Engineer: The target is a bacterial Activator of Hsp90 ATPase homologue 1/2-like C-terminal domain-containing protein.

Target sequence: MNKAAENAKVEPFVISRTFDAPRELVFKVFTDPEHMKHWWGPKGFKVIAAEMDLRPGGTFHYGMQAPDGSTMWGRFVYREISAPDRVVFISSFSDAEGGLTRHPMAPGWPMEMLTVFAFEEIDDGRTKLNVTSSAYNASDEEIATFEKGYPSMTQGWGGTLEQLGTYLASVQKP

Starting minibinder: SRRREQFRELSELIDEAARRYGELSLREKLAYMRRFLKYLFKDPELFDRLSPEQQEIYRKIAARLTEEAKKRGLFGF

Backbone model:
């Protein structure tokens, strides 16, 4: 965590995983909605909508359906796209029309998070993904809630990145 | 007034959820919370005007949804 960015002792959420796929492919499956439909979201959720305008100031708006049929919507507003190295965006929960809203299952959660996907080429054919997320424009209470949520974020992201690994293997099959 | 109308609508919605609380599924609780949030996002001060009983219903629904979100790992999306 950059101490100057928080002006306190708050560290961002971080999770990293290595994938047996070239960096260009990993970057592509994060930046193409037709790929993201197959792996994006917590385990058990199905992507039911995905529209992406991949440019600074553009949005990625998606809908997900839980096993019980309920839906959750989210969006990215892109800040930086540096292929194939990194993507920076503001993520938030949204309504089905793309409007900003609070997390409907956790109203005390920050409305917005600054998130970074960083893609590092490790070996020939392997990529390390680093995901960093910080509360953005958040009250002190929302920041505290965010930090208490790190174990749940690890669980959710862990499941999502496991699905990504499976998806990457599937699209590399002859 | 617009604020008075918005408060009346939110108040009635919470009262409806309260009457049904013991029979609400998780999906129905989520649907109610989405509707509550449309009012409270637009005008957060409406919450302070709710009765203690109405505030408690909101908090019970929020707590149950938050517990489930925690179990499902839904923070961060």
């Amino acid at each position: 965590m950059n101490k100057a960015a928080e002006n306190a002792k708050v560290e961002p959420f971080v999770i990293s995983r290595t994938f047996d796929a070239p960096r260009e492919l990993v970057f592509k499956v994060f930046t193409d909605p037709e790929h993201m439909k197959h792996w994006w979201g917590p385990k058990g959720f199905k992507v039911i909508a995905a529209e992406m305008d991949l440019r600074p100031g553009g949005t990625f708006h998606y809908g997900m359906q839980a096993p019980d049929g309920s839906t959750m919507w989210g969006r990215f507003v892109y800040r930086e796209i540096s292929a194939p190295d990194r993507v920076v965006f503001i993520s938030s929960f949204s309504d089905a029309e793309g409007g900003l809203t609070r997390h409907p299952m956790a109203p005390g959660w920050p409305m917005e998070m600054l998130t970074v996907f960083a893609f590092e080429e490790i070996d020939d054919g392997r990529t390390k993904l680093n995901v960093t997320s910080s509360a953005y424009n958040a009250s002190d209470e929302e920041i505290a809630t965010f930090e208490k949520g790190y174990p749940s974020m690890t669980q959710g992201w862990g499941g999502t990145l496991e699905q990504l690994g499976t998806y990457l293997a599937s699209v590399q099959k002859p | 007034s617009r604020r008075r109308e918005q408060f009346r609508e939110l108040s009635e919605l919470i009262d409806e959820a309260a009457r049904r609380y013991g029979e609400l599924s998780l999906r129905e609780k989520l649907a109610y919370m989405r509707r509550f949030l449309k009012y409270l996002f637009k005008d957060p001060e409406l919450f302070d005007r709710l009765s203690p009983e109405q505030q408690e219903i909101y908090r019970k629904i929020a707590a149950r949804l938050t517990e489930e979100a925690k179990k499902r790992g839904l923070f961060g999306f």

Analyst: All structures and effects here come from computation, not from experiment.

Engineer: Does the binder mutation L65→Y retain, exceed or fall short of the starting design's binding?

Analyst: It is predicted to fall far short. L65, in the binder's fourth helix, rests against target M105. With tyrosine, no reliable complex emerges, so the new contacts are unknown. The large ring may not fit where leucine meets methionine.

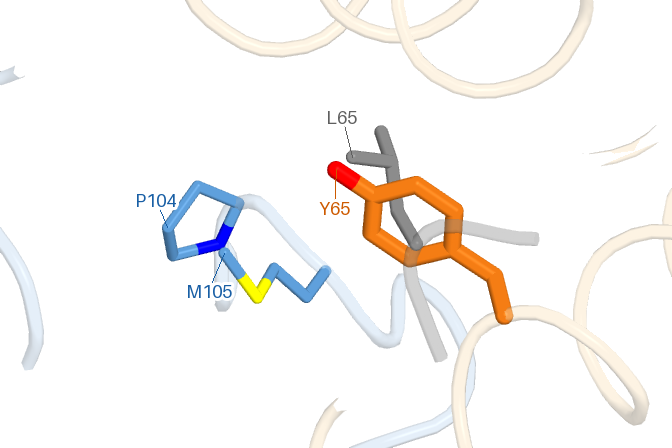
L65→Y near target P104 and M105, with the old side chain gray, the new one orange and target residues blue. Only one of the repeated predictions is pictured each time, with dashes for its possible hydrogen bonds; the description keeps to bonds found in a majority of the models.

Engineer: Could L30→A boost binding?

Analyst: No, it is expected to reduce it. L30, in the binder's second helix, covers P104 and M105 on a target loop. The alanine design has no dependable placement, but a lone methyl group would presumably leave that nonpolar patch exposed.

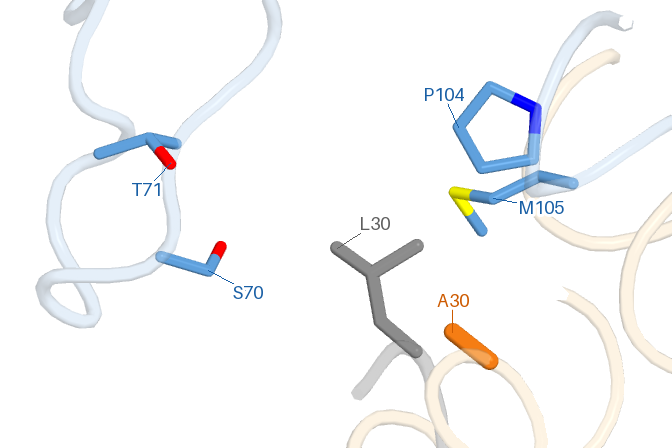
L30→A with target S70, T71, P104 and M105.

Engineer: Is L65→H worth pursuing?

Analyst: No, its predicted binding is far worse, and how it sits on the target is uncertain. Like tyrosine, histidine brings a flat ring with polar atoms, probably a poor substitute for leucine against target M105.

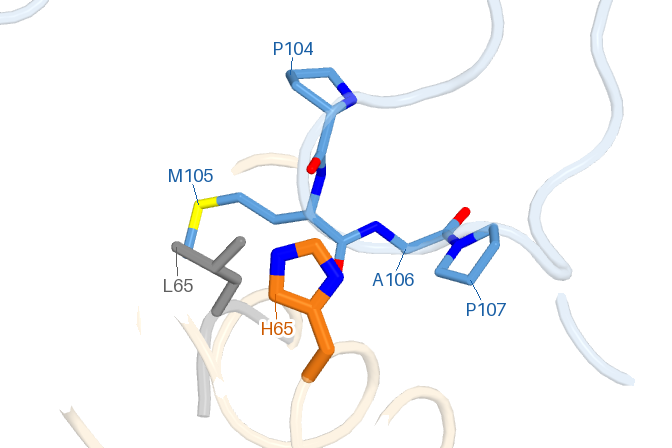
L65→H beside target residues P104 to P107.

Engineer: Does L65→I make a weaker or stronger partner?

Analyst: Much weaker, by prediction, again without a trustworthy arrangement. Isoleucine matches leucine in size and greasiness but branches nearer the backbone, which suggests that shape matters beside target M105.

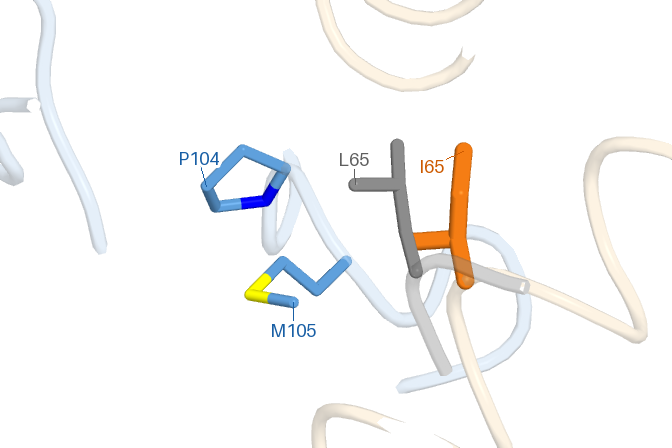
L65→I with target P104 and M105.

Engineer: Does A69→T outperform the running best?

Analyst: No, it underperforms in the model. A69, in the fourth helix, also touches target M105. Threonine keeps that contact and adds a hydrogen bond to the M105 backbone, while binder M33 and L37 reach target P104. However, binder L74 loses its backbone hydrogen bond to target H103. The extra bulk may disturb the fit more than the new bond repays.

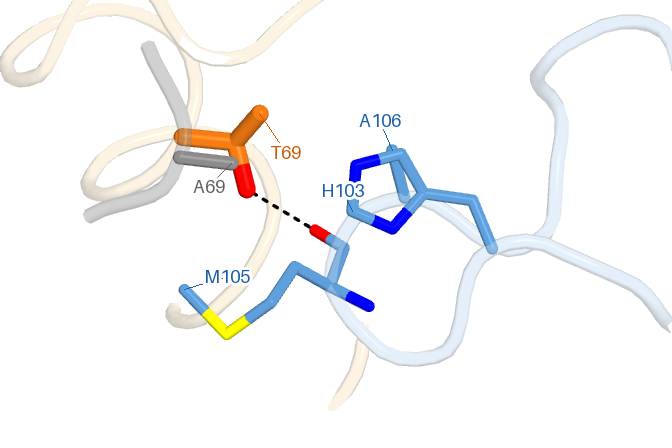
A69→T with target H103, M105 and A106.

Engineer: How does A69→V compare with the running best?

Analyst: Its computed binding falls far short, and no convincing complex forms. Valine is branched like threonine but cannot offer the compensating hydrogen bond. Both results suggest little spare room between this position and target M105.

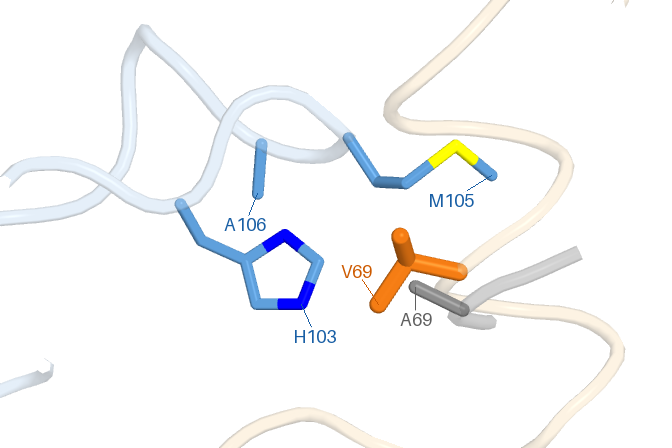
A69→V near target H103, M105 and A106.

Engineer: Could R34→V improve affinity?

Analyst: No, predicted affinity stays about level. R34, in the second helix, hydrogen-bonds to the backbone of target T71 and leans on P104. Valine keeps only the P104 contact, while binder L37 gains target P104 and binder F41 gains target L100. That packing may offset the lost bond. The starting design remains the running best.

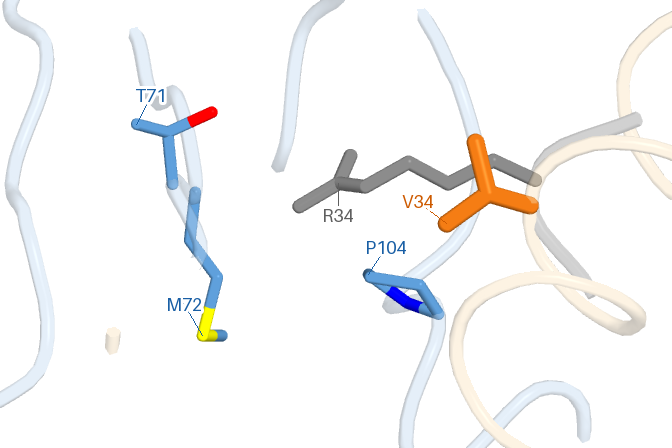
R34→V with target T71, M72 and P104.

Engineer: Is F75→L worth pursuing?

Analyst: Yes, it is predicted to bind far better. F75, in the binder's tail loop, touches target A106, W109, G149 and S152. Leucine keeps only W109 and S152 but adds a backbone hydrogen bond to W109. Binder F41 also picks up target L100, and binder T66 picks up target A106. The smaller side chain may let the loop settle into a bonding position. This becomes the running best.

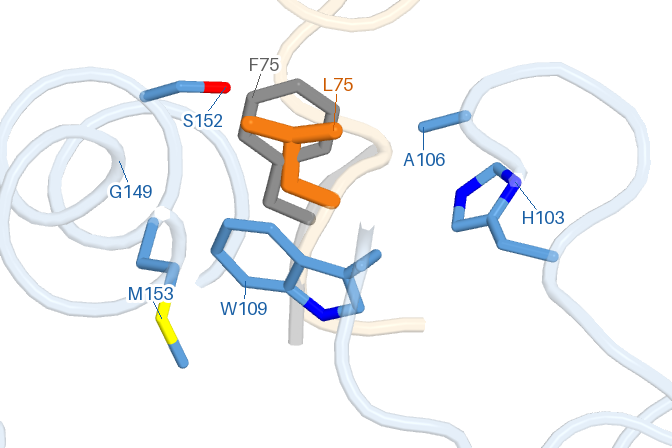
F75→L among target A106, W109, G149 and S152.

Engineer: From there, is L75→V a weaker or stronger partner?

Analyst: Weaker, the prediction says. Valine still touches target W109 but loses the hydrogen bond to it and the contact with S152. Binder G76 gains a backbone hydrogen bond to target W157, and binder L37 meets target P104, apparently without making up the loss. Valine may be too short to span this site.

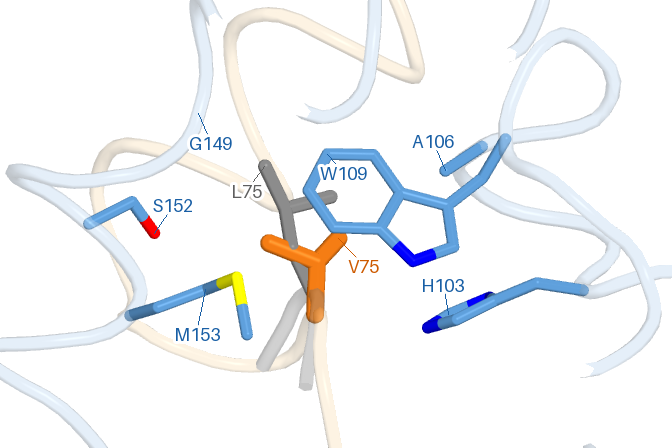
L75→V among target A106, W109, G149 and S152.

Engineer: Does L30→S outperform the running best?

Analyst: No, it is modelled to underperform. Serine hardly reaches target P104 and M105, both of which leucine covers. Together with the alanine result, this suggests the position needs a sizeable nonpolar side chain.

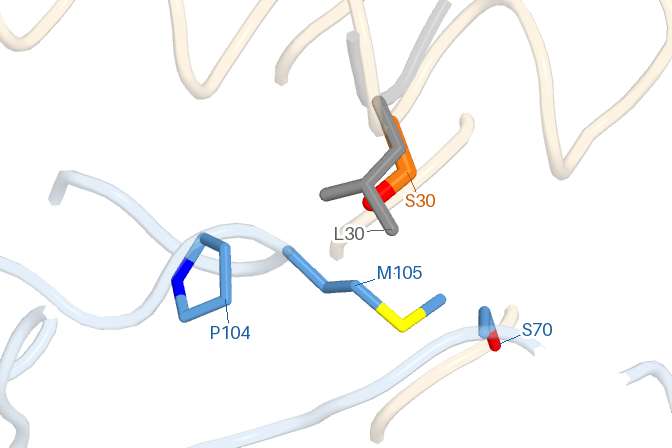
L30→S with target S70, P104 and M105.

Engineer: Does T66→D retain, exceed or fall short of the running best's binding?

Analyst: It is expected to fall short. T66, in the fourth helix, hydrogen-bonds to the backbone of target M105 through both its own backbone and its side chain, and it touches A106. Aspartate keeps only the backbone-to-backbone bond. Binder M33 gains target P104 and binder L74 gains target M105, but the likely problem is that a carboxylate cannot donate a hydrogen bond as threonine's hydroxyl can.

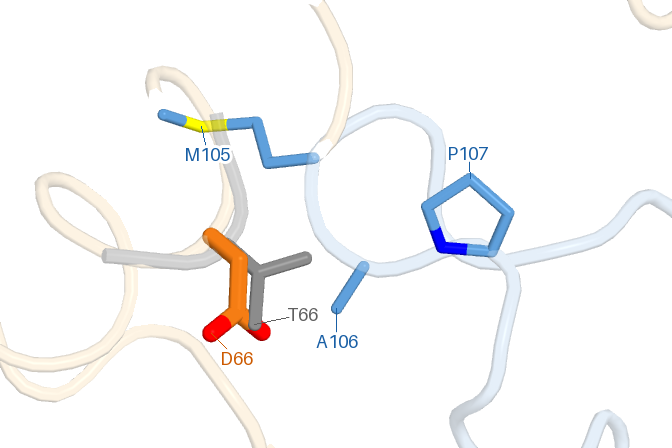
T66→D beside target M105, A106 and P107.

Engineer: Could L75→P boost binding?

Analyst: No, predicted binding drops sharply, with no credible placement on the target. Proline restricts the backbone and has no amide hydrogen, so it may prevent the loop shape that lets leucine bond to target W109 and reach S152.

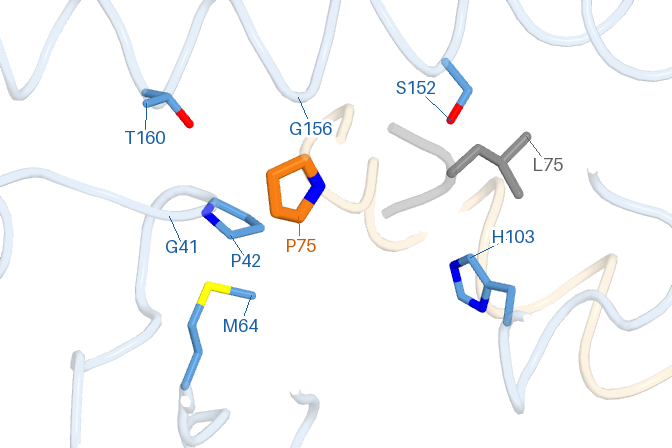
L75→P laid onto the earlier design's pose, near target P42, H103, S152 and G156.

Engineer: Is F41→N worth pursuing?

Analyst: Yes, its computed binding is better. F41, in the second helix, lies against target L100 and M111. Asparagine gives those up, instead touching T101 and hydrogen-bonding to both T101 and the R102 backbone. Binder L37 also gains target P104, and binder Y58 gains target P107. A small amide seems to suit the polar groups along this loop better than a ring does. The running best now carries N41 and L75.

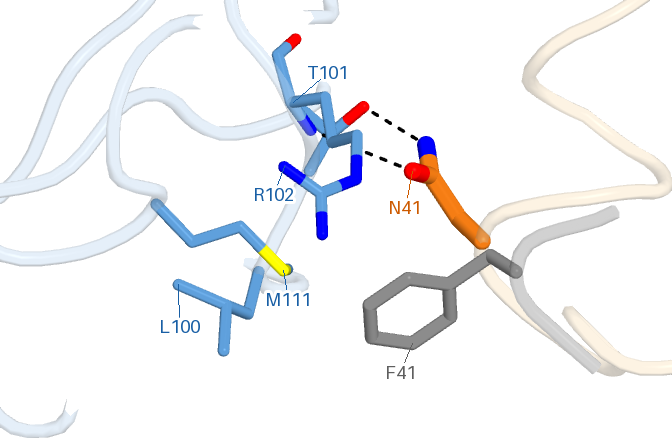
F41→N with target L100, T101, R102 and M111.

Engineer: Is R72→A a weaker or stronger partner?

Analyst: Neither, as modelled. R72, in the fourth helix, forms a salt bridge with target D68 in the starting design, but in the running best it only grazes target Q155. Alanine does likewise, although binder E68 loses contact with target M105. The arginine seems to contribute little here, and the mutation is not carried forward.

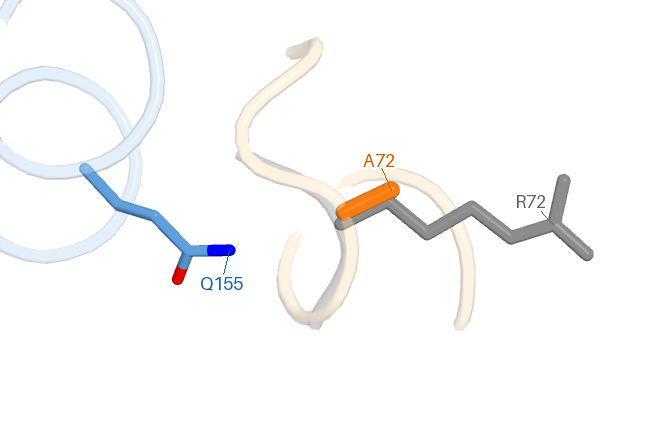
R72→A near target Q155.

Engineer: Does R34→Q outperform the running best?

Analyst: Yes, it is predicted to. Glutamine preserves both the hydrogen bond to the target's T71 backbone and the P104 contact, and binder L74 now reaches target M105. With contacts at position 34 unchanged, they don't readily explain the gain. Q34 joins the running best.

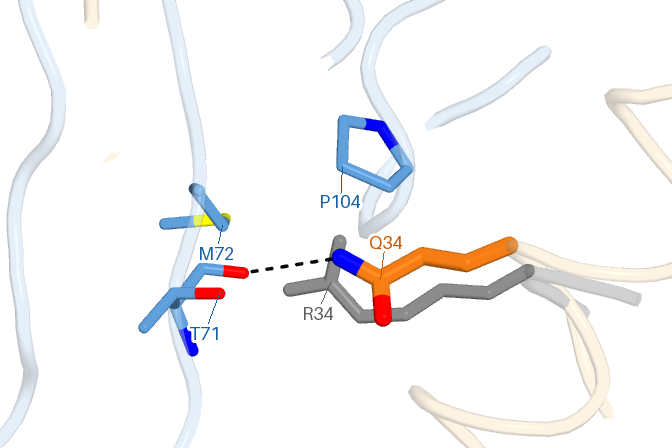
R34→Q with target T71, M72 and P104.

Engineer: On this background, how does L65→I compare?

Analyst: Its predicted binding again falls far short. Isoleucine still touches target M105, but binder R27 loses a hydrogen bond to the backbone of target D68, and binder L30 and M33 lose target P104. All three sit in the second helix, so the altered branching may shift how that helix meets the target.

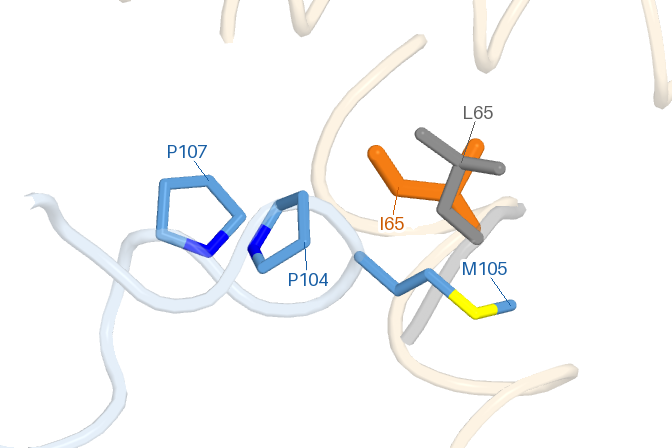
L65→I with target P104, M105 and P107.

Engineer: Which design is best overall?

Analyst: The one combining F75→L, F41→N and R34→Q. It is predicted to bind far better than the start, with a confidently modelled interface.

Its sequence: SRRREQFRELSELIDEAARRYGELSLREKLAYMQRFLKYLNKDPELFDRLSPEQQEIYRKIAARLTEEAKKRGLLGF

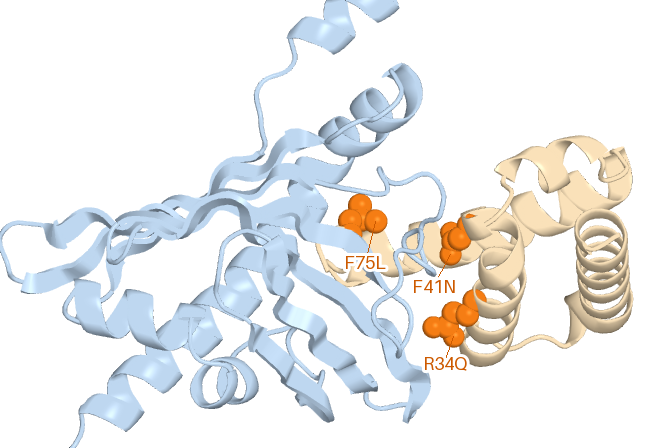
The whole final complex, with the target pale blue, the binder pale orange and the side chains that differ from the start as orange spheres.

Engineer: What does this target want from a binder?

Analyst: The predictions favor a close nonpolar fit around the target loop bearing P104, M105 and P107. On the binder, that means leucine at 30 and 65 and a small alanine at 69, supported by M33, L37, Y58 and A62. They also favor neutral polar side chains that reach the target's backbone: glutamine at 34 for T71, asparagine at 41 for R102, and threonine at 66 for M105.

In the binder's tail, leucine is the preferred residue tried at 75, against target W109 and S152. Binder L74 and F77 also make extensive contacts around target P42, though neither is varied here, while binder position 72 appears tolerant. The predictions argue against rings or isoleucine at 65, branched residues at 69, small ones at 30, aspartate at 66, and valine, proline or a return to phenylalanine at 75.